The target is a DUF4286 domain-containing protein from Bacteroidales.

Target sequence: MLVFNTTFQTDVNEARNFVIWAHEVYIPRALKCEGIKNARLNRILSHKDEKTECFSLQFDVESMANLHKFHISEGKSLSNDLEKIFNEKVVGFSTIMEVIEEC

Starting nanobody, numbered sequentially like the target: QVQLVETGGGLVQAGGSLRLSCAASGSTSNIWYMGWFRQAPGKEREFVATILIGSGRTYYADSVKGRFTISRDNGKNMVYLQMHSLKPEDTAIYYCAAIVPDAVRGWKFEEYWGQGTQVTVSS

Every structure and outcome here is computed, so the verdicts reflect prediction rather than laboratory measurement.

What does Y33N do? The binder's Y33, in CDR1, lies against the target's M64, H68, H71 and I96 and hydrogen-bonds to H71.

Result: The variant is predicted to bind far more weakly, and the starting design remains the template. No reliable placement on the target emerges. Asparagine is polar but short, and probably cannot fill the ring's space or reach H71.

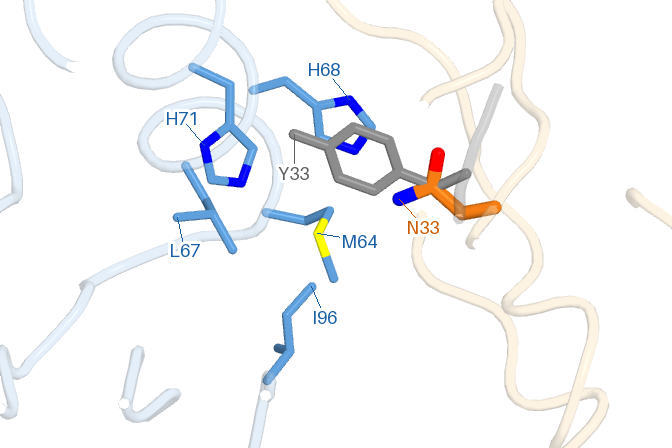
Y33N beside target M64, H68, H71 and I96, with the old side chain gray, the new one orange and target residues blue. Each close-up shows one of several predicted models, with close polar atoms joined by dashes; the description keeps to bonds found in a majority of the models.

How does W32F+I53W fare? In CDR1, W32 covers the target's strand residues F4, S94, T95 and I96, while I53 in CDR2 has no lasting contact.

Result: Computed binding goes up, and this variant becomes the template. F32 keeps S94, T95 and I96 and meets H71 in place of F4, while W53 stays off the target. The smaller ring may fit better between strand and helix, but neither mutation can be credited alone.

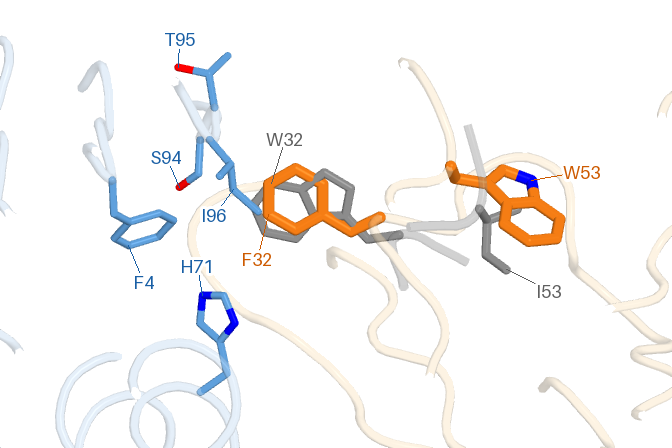
W32F+I53W with target F4, H71 and S94 to I96.

What about F32H+K108D? The binder's F32 touches target H71 and S94 to I96, and K108 in CDR3 rests against S79 and E83, forming a salt bridge with E83.

Result: The pair is predicted to destabilize the complex greatly and is dropped. H32 retains only I96. D108 loses E83, although it gains a salt bridge to target K76 and a hydrogen bond to S79. A more polar ring at 32, a negative charge near E83, or both could be responsible.

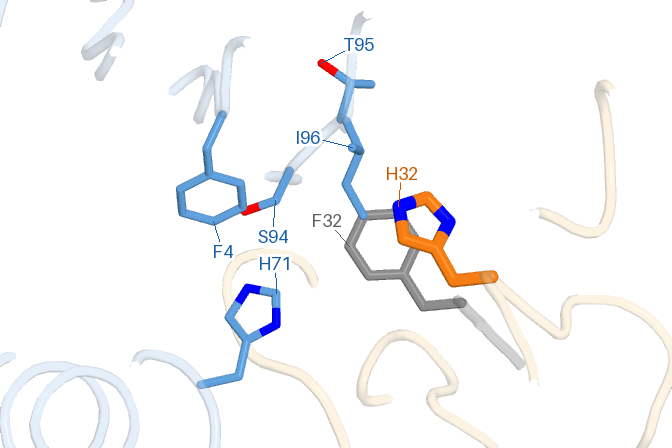
F32H with target F4, H71 and S94 to I96.

Does E111D make a difference? E111, in the binder's CDR3, leans on target I72 and pairs its charge with K76.

Result: Computed binding is essentially unchanged, so the template stands. D111 preserves both interactions, which suggests that a shorter acid serves equally well.

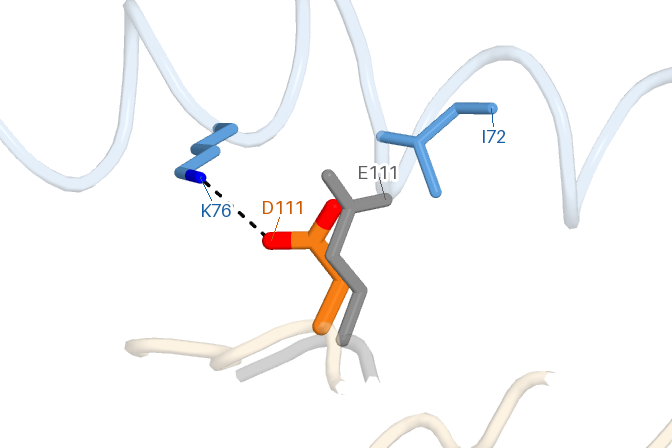
E111D with target I72 and K76.

What happens with Y33F, which removes only a hydroxyl? The binder's tyrosine contacts target M64, H68, H71 and I96, with a hydrogen bond to H71.

Result: This variant is far inferior by the score and is set aside. F33 still meets H68, H71 and I96, but the hydrogen bond and the M64 contact are gone. An aromatic ring alone appears insufficient, with the hydroxyl probably fixing it against the target's helix.

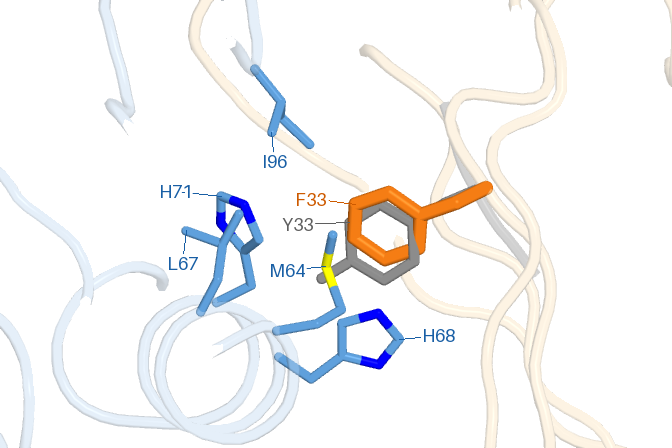
Y33F among target M64, H68, H71 and I96.

Where does F32V+W107V lead? Binder F32 adjoins target H71 and S94 to I96. W107 in CDR3 nestles among target F8, S79, L82, E83 and V91, hydrogen-bonding through its backbone to S79 and also to the backbone of V90.

Result: The variant underperforms badly in silico and is discarded. The prediction settles on no dependable arrangement, so there are no new contacts to read. Replacing both large rings with valine probably leaves too much space unfilled, though each mutation's share is unknown.

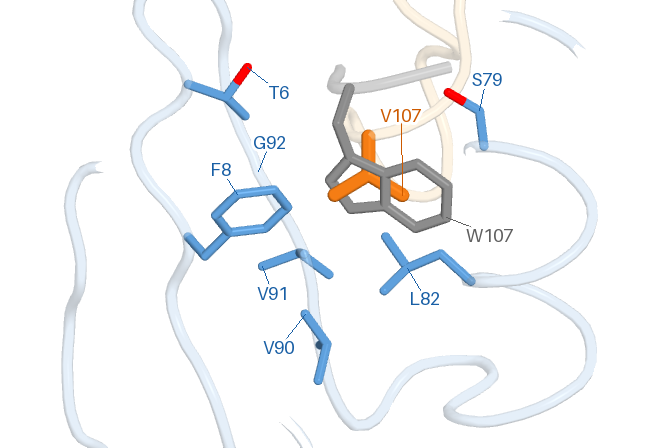
W107V with target F8, S79, L82 and V90 to G92.

And Y33K? Here a long, charged chain replaces the binder ring that contacts target M64, H68, H71 and I96 and hydrogen-bonds to H71.

Result: Computed binding goes down sharply, and Y33 stays. The complex has no trustworthy predicted geometry. Lysine can donate hydrogen bonds, but it lacks a flat face, and burying its charge beside methionine and isoleucine is likely to be costly.

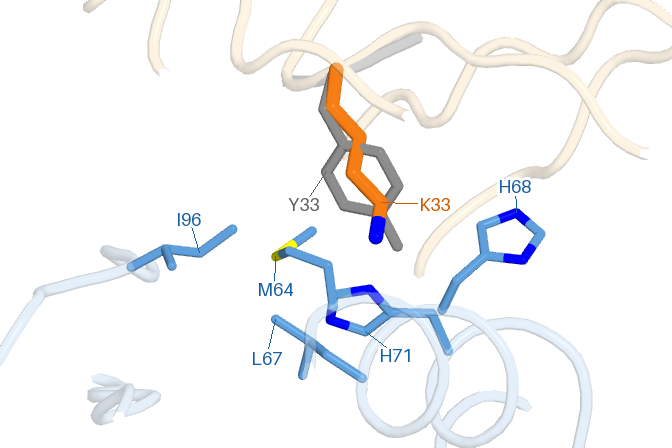
Y33K laid onto the earlier design's pose, with target M64, H68, H71 and I96.

What comes of P101T? The proline sits in the binder's CDR3 without any consistent target contact.

Result: The variant is predicted to bind more tightly and takes over as the template. T101 also stays clear of the target, so its own contacts explain nothing. Nearby, binder I99 gains target H71, while binder V104 meets V91 and forms a backbone hydrogen bond with G92, although some contacts with S79 and H68 lapse. Removing proline's backbone constraint may let the loop settle differently.

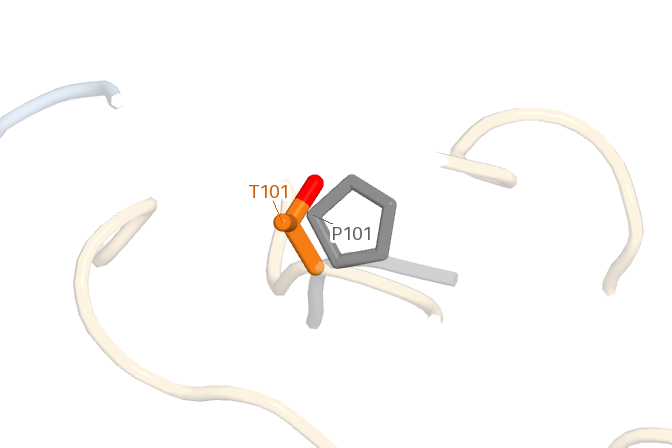
P101T, with no target residue close enough to be drawn.

How does F32S+Y59A compare? In this template, binder F32 lies over target F4 and S94 to I96, and Y59 in CDR2 touches L2 and M64.

Result: The pair is inferior by the score and is not kept. S32 only grazes I96, and A59 holds M64 but loses L2. Both mutations strip away nonpolar surface, a plausible cause that cannot be assigned to just one.

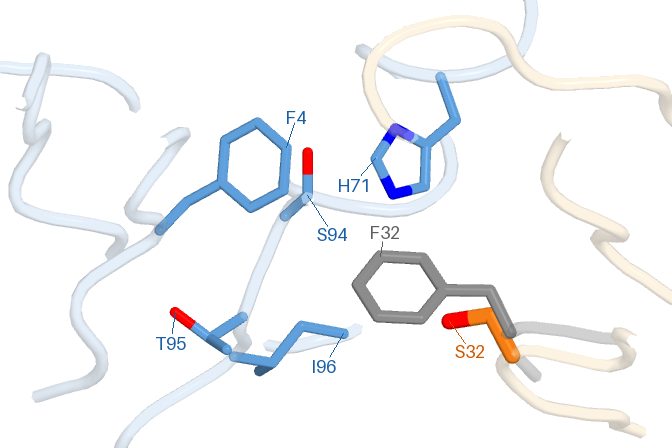
F32S with target F4, H71 and S94 to I96.

What does F32L+E111D do? The binder's F32 spans target F4 and S94 to I96, while E111 contacts I72 and forms a salt bridge with K76.

Result: The variant performs about level with the template in silico, and the template is retained. L32 touches only I96, D111 keeps both partners, and binder K108 adds a hydrogen bond to target N80. Since E111D alone was neutral on the earlier template, leucine seems tolerated at 32, perhaps because a sizable nonpolar group against I96 is enough.

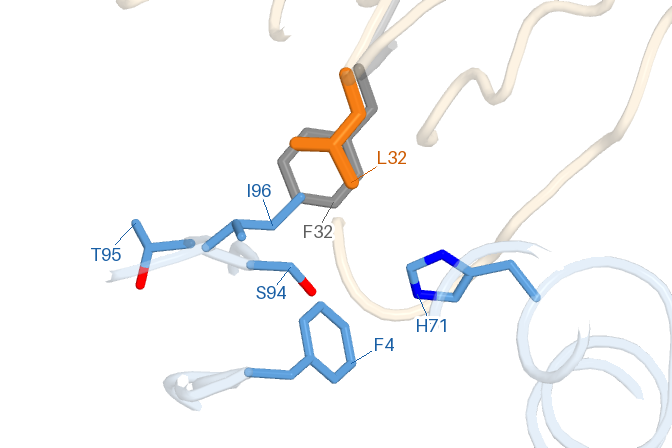
F32L with target F4, H71 and S94 to I96.

What follows from F109L+E111F? In the binder's CDR3, F109 rests against target H71, and E111 touches I72 and pairs with K76.

Result: This combination is predicted to destabilize the complex, leaving the template in place. L109 still meets H71, and F111 contacts H71 and I72 but cannot form the salt bridge. Binder I99 loses H68 and H71, and L52 loses M64. The missing charge, the missing ring at 109 or crowding along the helix could each contribute.

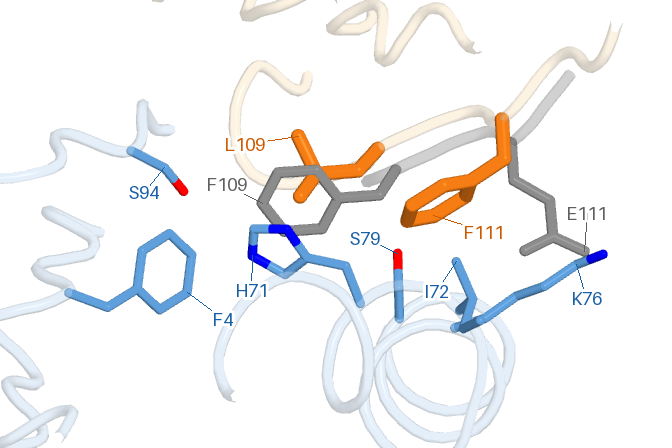
F109L+E111F with target F4, H71, I72 and K76.

How about Y33M+E111F? This replaces the binder tyrosine that touches target M64, H68, H71 and I96, along with the glutamate beside I72 and K76.

Result: The variant is predicted to bind much more weakly and is rejected. M33 reaches only H68, and F111 touches H71 and I72 without a salt bridge. Neighboring binder F32 also loses target F4, S94 and T95. The outcome resembles the other replacements of Y33, though E111F may add to the cost.

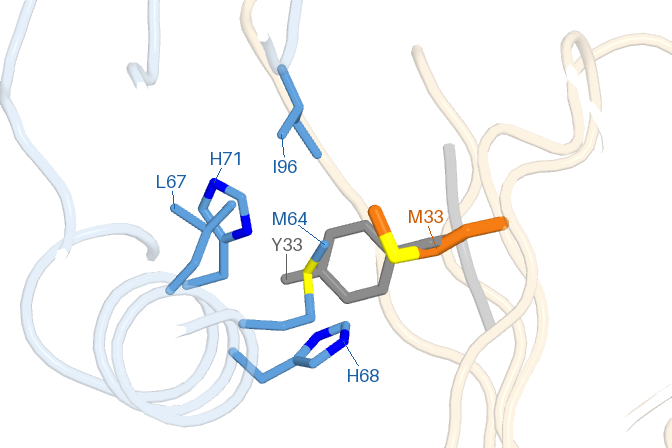
Y33M with target M64, H68, H71 and I96.

What is the effect of L52G+Y59E in CDR2? Binder L52 contacts target M64 and I96, and Y59 contacts L2 and M64.

Result: Computed binding goes down steeply, so neither mutation is carried forward. G52 has no persistent contact. E59 gives up L2, lies against target S63 and M64, and hydrogen-bonds to the M64 backbone. That bond apparently cannot replace the nonpolar cover around M64, and glycine may also loosen the loop.

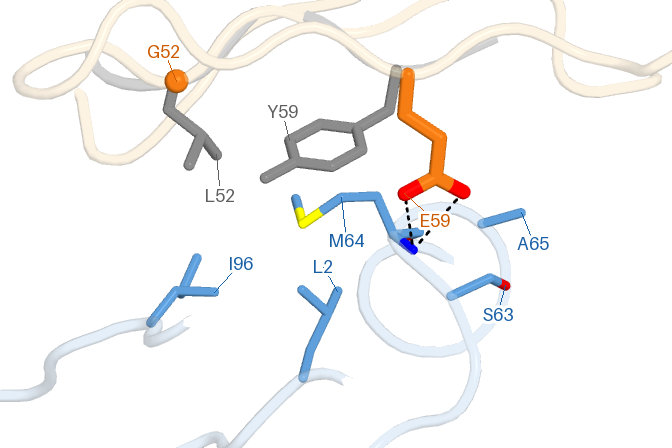
L52G+Y59E with target L2, S63, M64 and I96.

What does W107Y bring? The binder's tryptophan sits among target F8, L82, E83, V90 and V91 and hydrogen-bonds to the backbone of V90.

Result: The variant outperforms the template by a wide margin in silico and replaces it. Y107 keeps those neighbors, adds S79 and G92, and hydrogen-bonds to the backbone of E83 instead. Binder R105 gains a hydrogen bond to the backbone of target N87, while V104 loses its bond to G92. A slimmer ring tipped with a hydroxyl probably fits this site between helix and strand better, while keeping bulk that valine lacks.

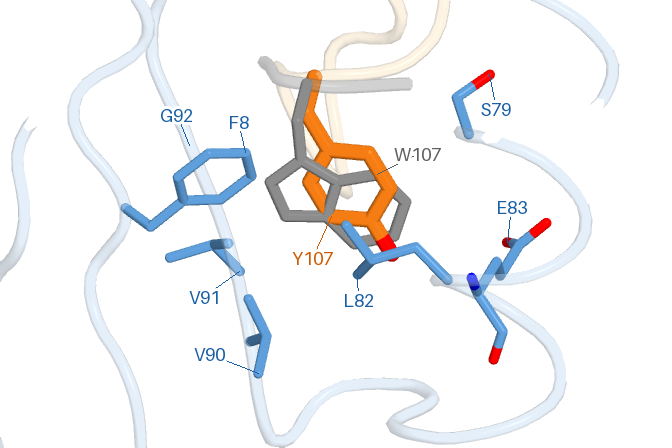
W107Y among target F8, S79, L82, E83 and V90 to G92.

Does V104I matter? In the current template, this CDR3 valine only brushes target V91.

Result: Predicted binding is about the same, and V104 is kept. I104 makes equally marginal contact with V91, so the added carbon seems to find little to cover.

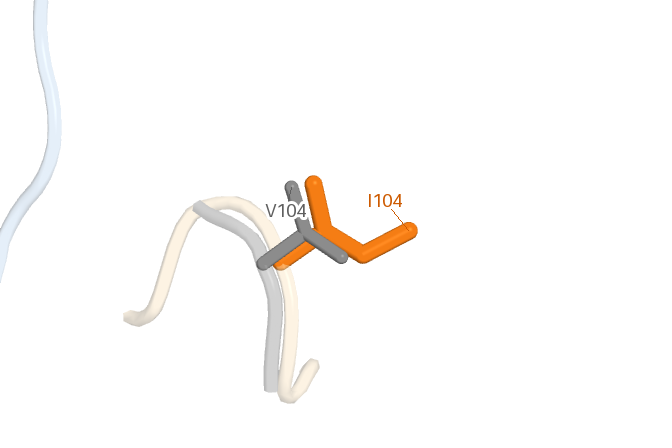
V104I, with no target residue near enough to be drawn.

What happens with G106M? The binder's glycine, in CDR3, skims target G92, F93 and S94.

Result: By the score the variant is neither superior nor inferior, and the template holds. M106 lies against target F93, but binder R105 loses its packing with N87 and its backbone bond to G92, and binder F32 loses F4. The gain and losses may cancel.

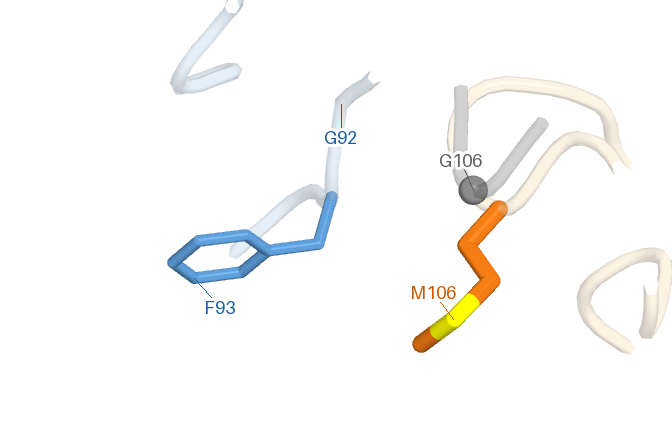
G106M with target G92 and F93.

The best design overall carries W32F+I53W+P101T+W107Y. It is predicted to bind far more tightly than the starting nanobody, with a confidently modelled interface.

Final sequence: QVQLVETGGGLVQAGGSLRLSCAASGSTSNIFYMGWFRQAPGKEREFVATILWGSGRTYYADSVKGRFTISRDNGKNMVYLQMHSLKPEDTAIYYCAAIVTDAVRGYKFEEYWGQGTQVTVSS

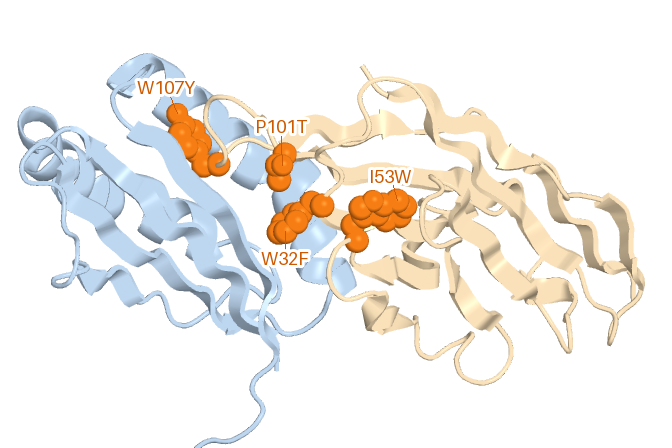
The whole final complex, with the target pale blue, the binder pale orange and the side chains that differ from the start as orange spheres.

What, then, does this target want from a binder? Above all, the predictions favor tyrosine at binder positions 33 and 107. Y33 lies against target M64, H68, H71 and I96 and hydrogen-bonds to H71, and even phenylalanine is a poor substitute. Y107 fits among target F8, L82, V90 and V91 and bonds to the E83 backbone, with much higher computed binding than tryptophan.

Around these, the predictions favor nonpolar cover from the binder: phenylalanine or leucine at 32 against target I96, L52 and Y59 around M64, and F109 beside H71. They also favor keeping binder R105 and K108 opposite target E83, and an acid of either length at 111, although its salt bridge to K76 is not seen in the final model. Most of this evidence comes from paired mutations, and R105 is never varied. Threonine is preferred to proline at binder position 101 despite making no steady contact, while the extra bulk tried at 104 and 106 brings no computed gain.

The changes to avoid, by these predictions, are replacing Y33 and, less certainly, putting small or polar residues at 32, shrinking 107 to valine, stripping the nonpolar CDR2 side chains, reversing the charge at 108 or exchanging the acid at 111 for a ring.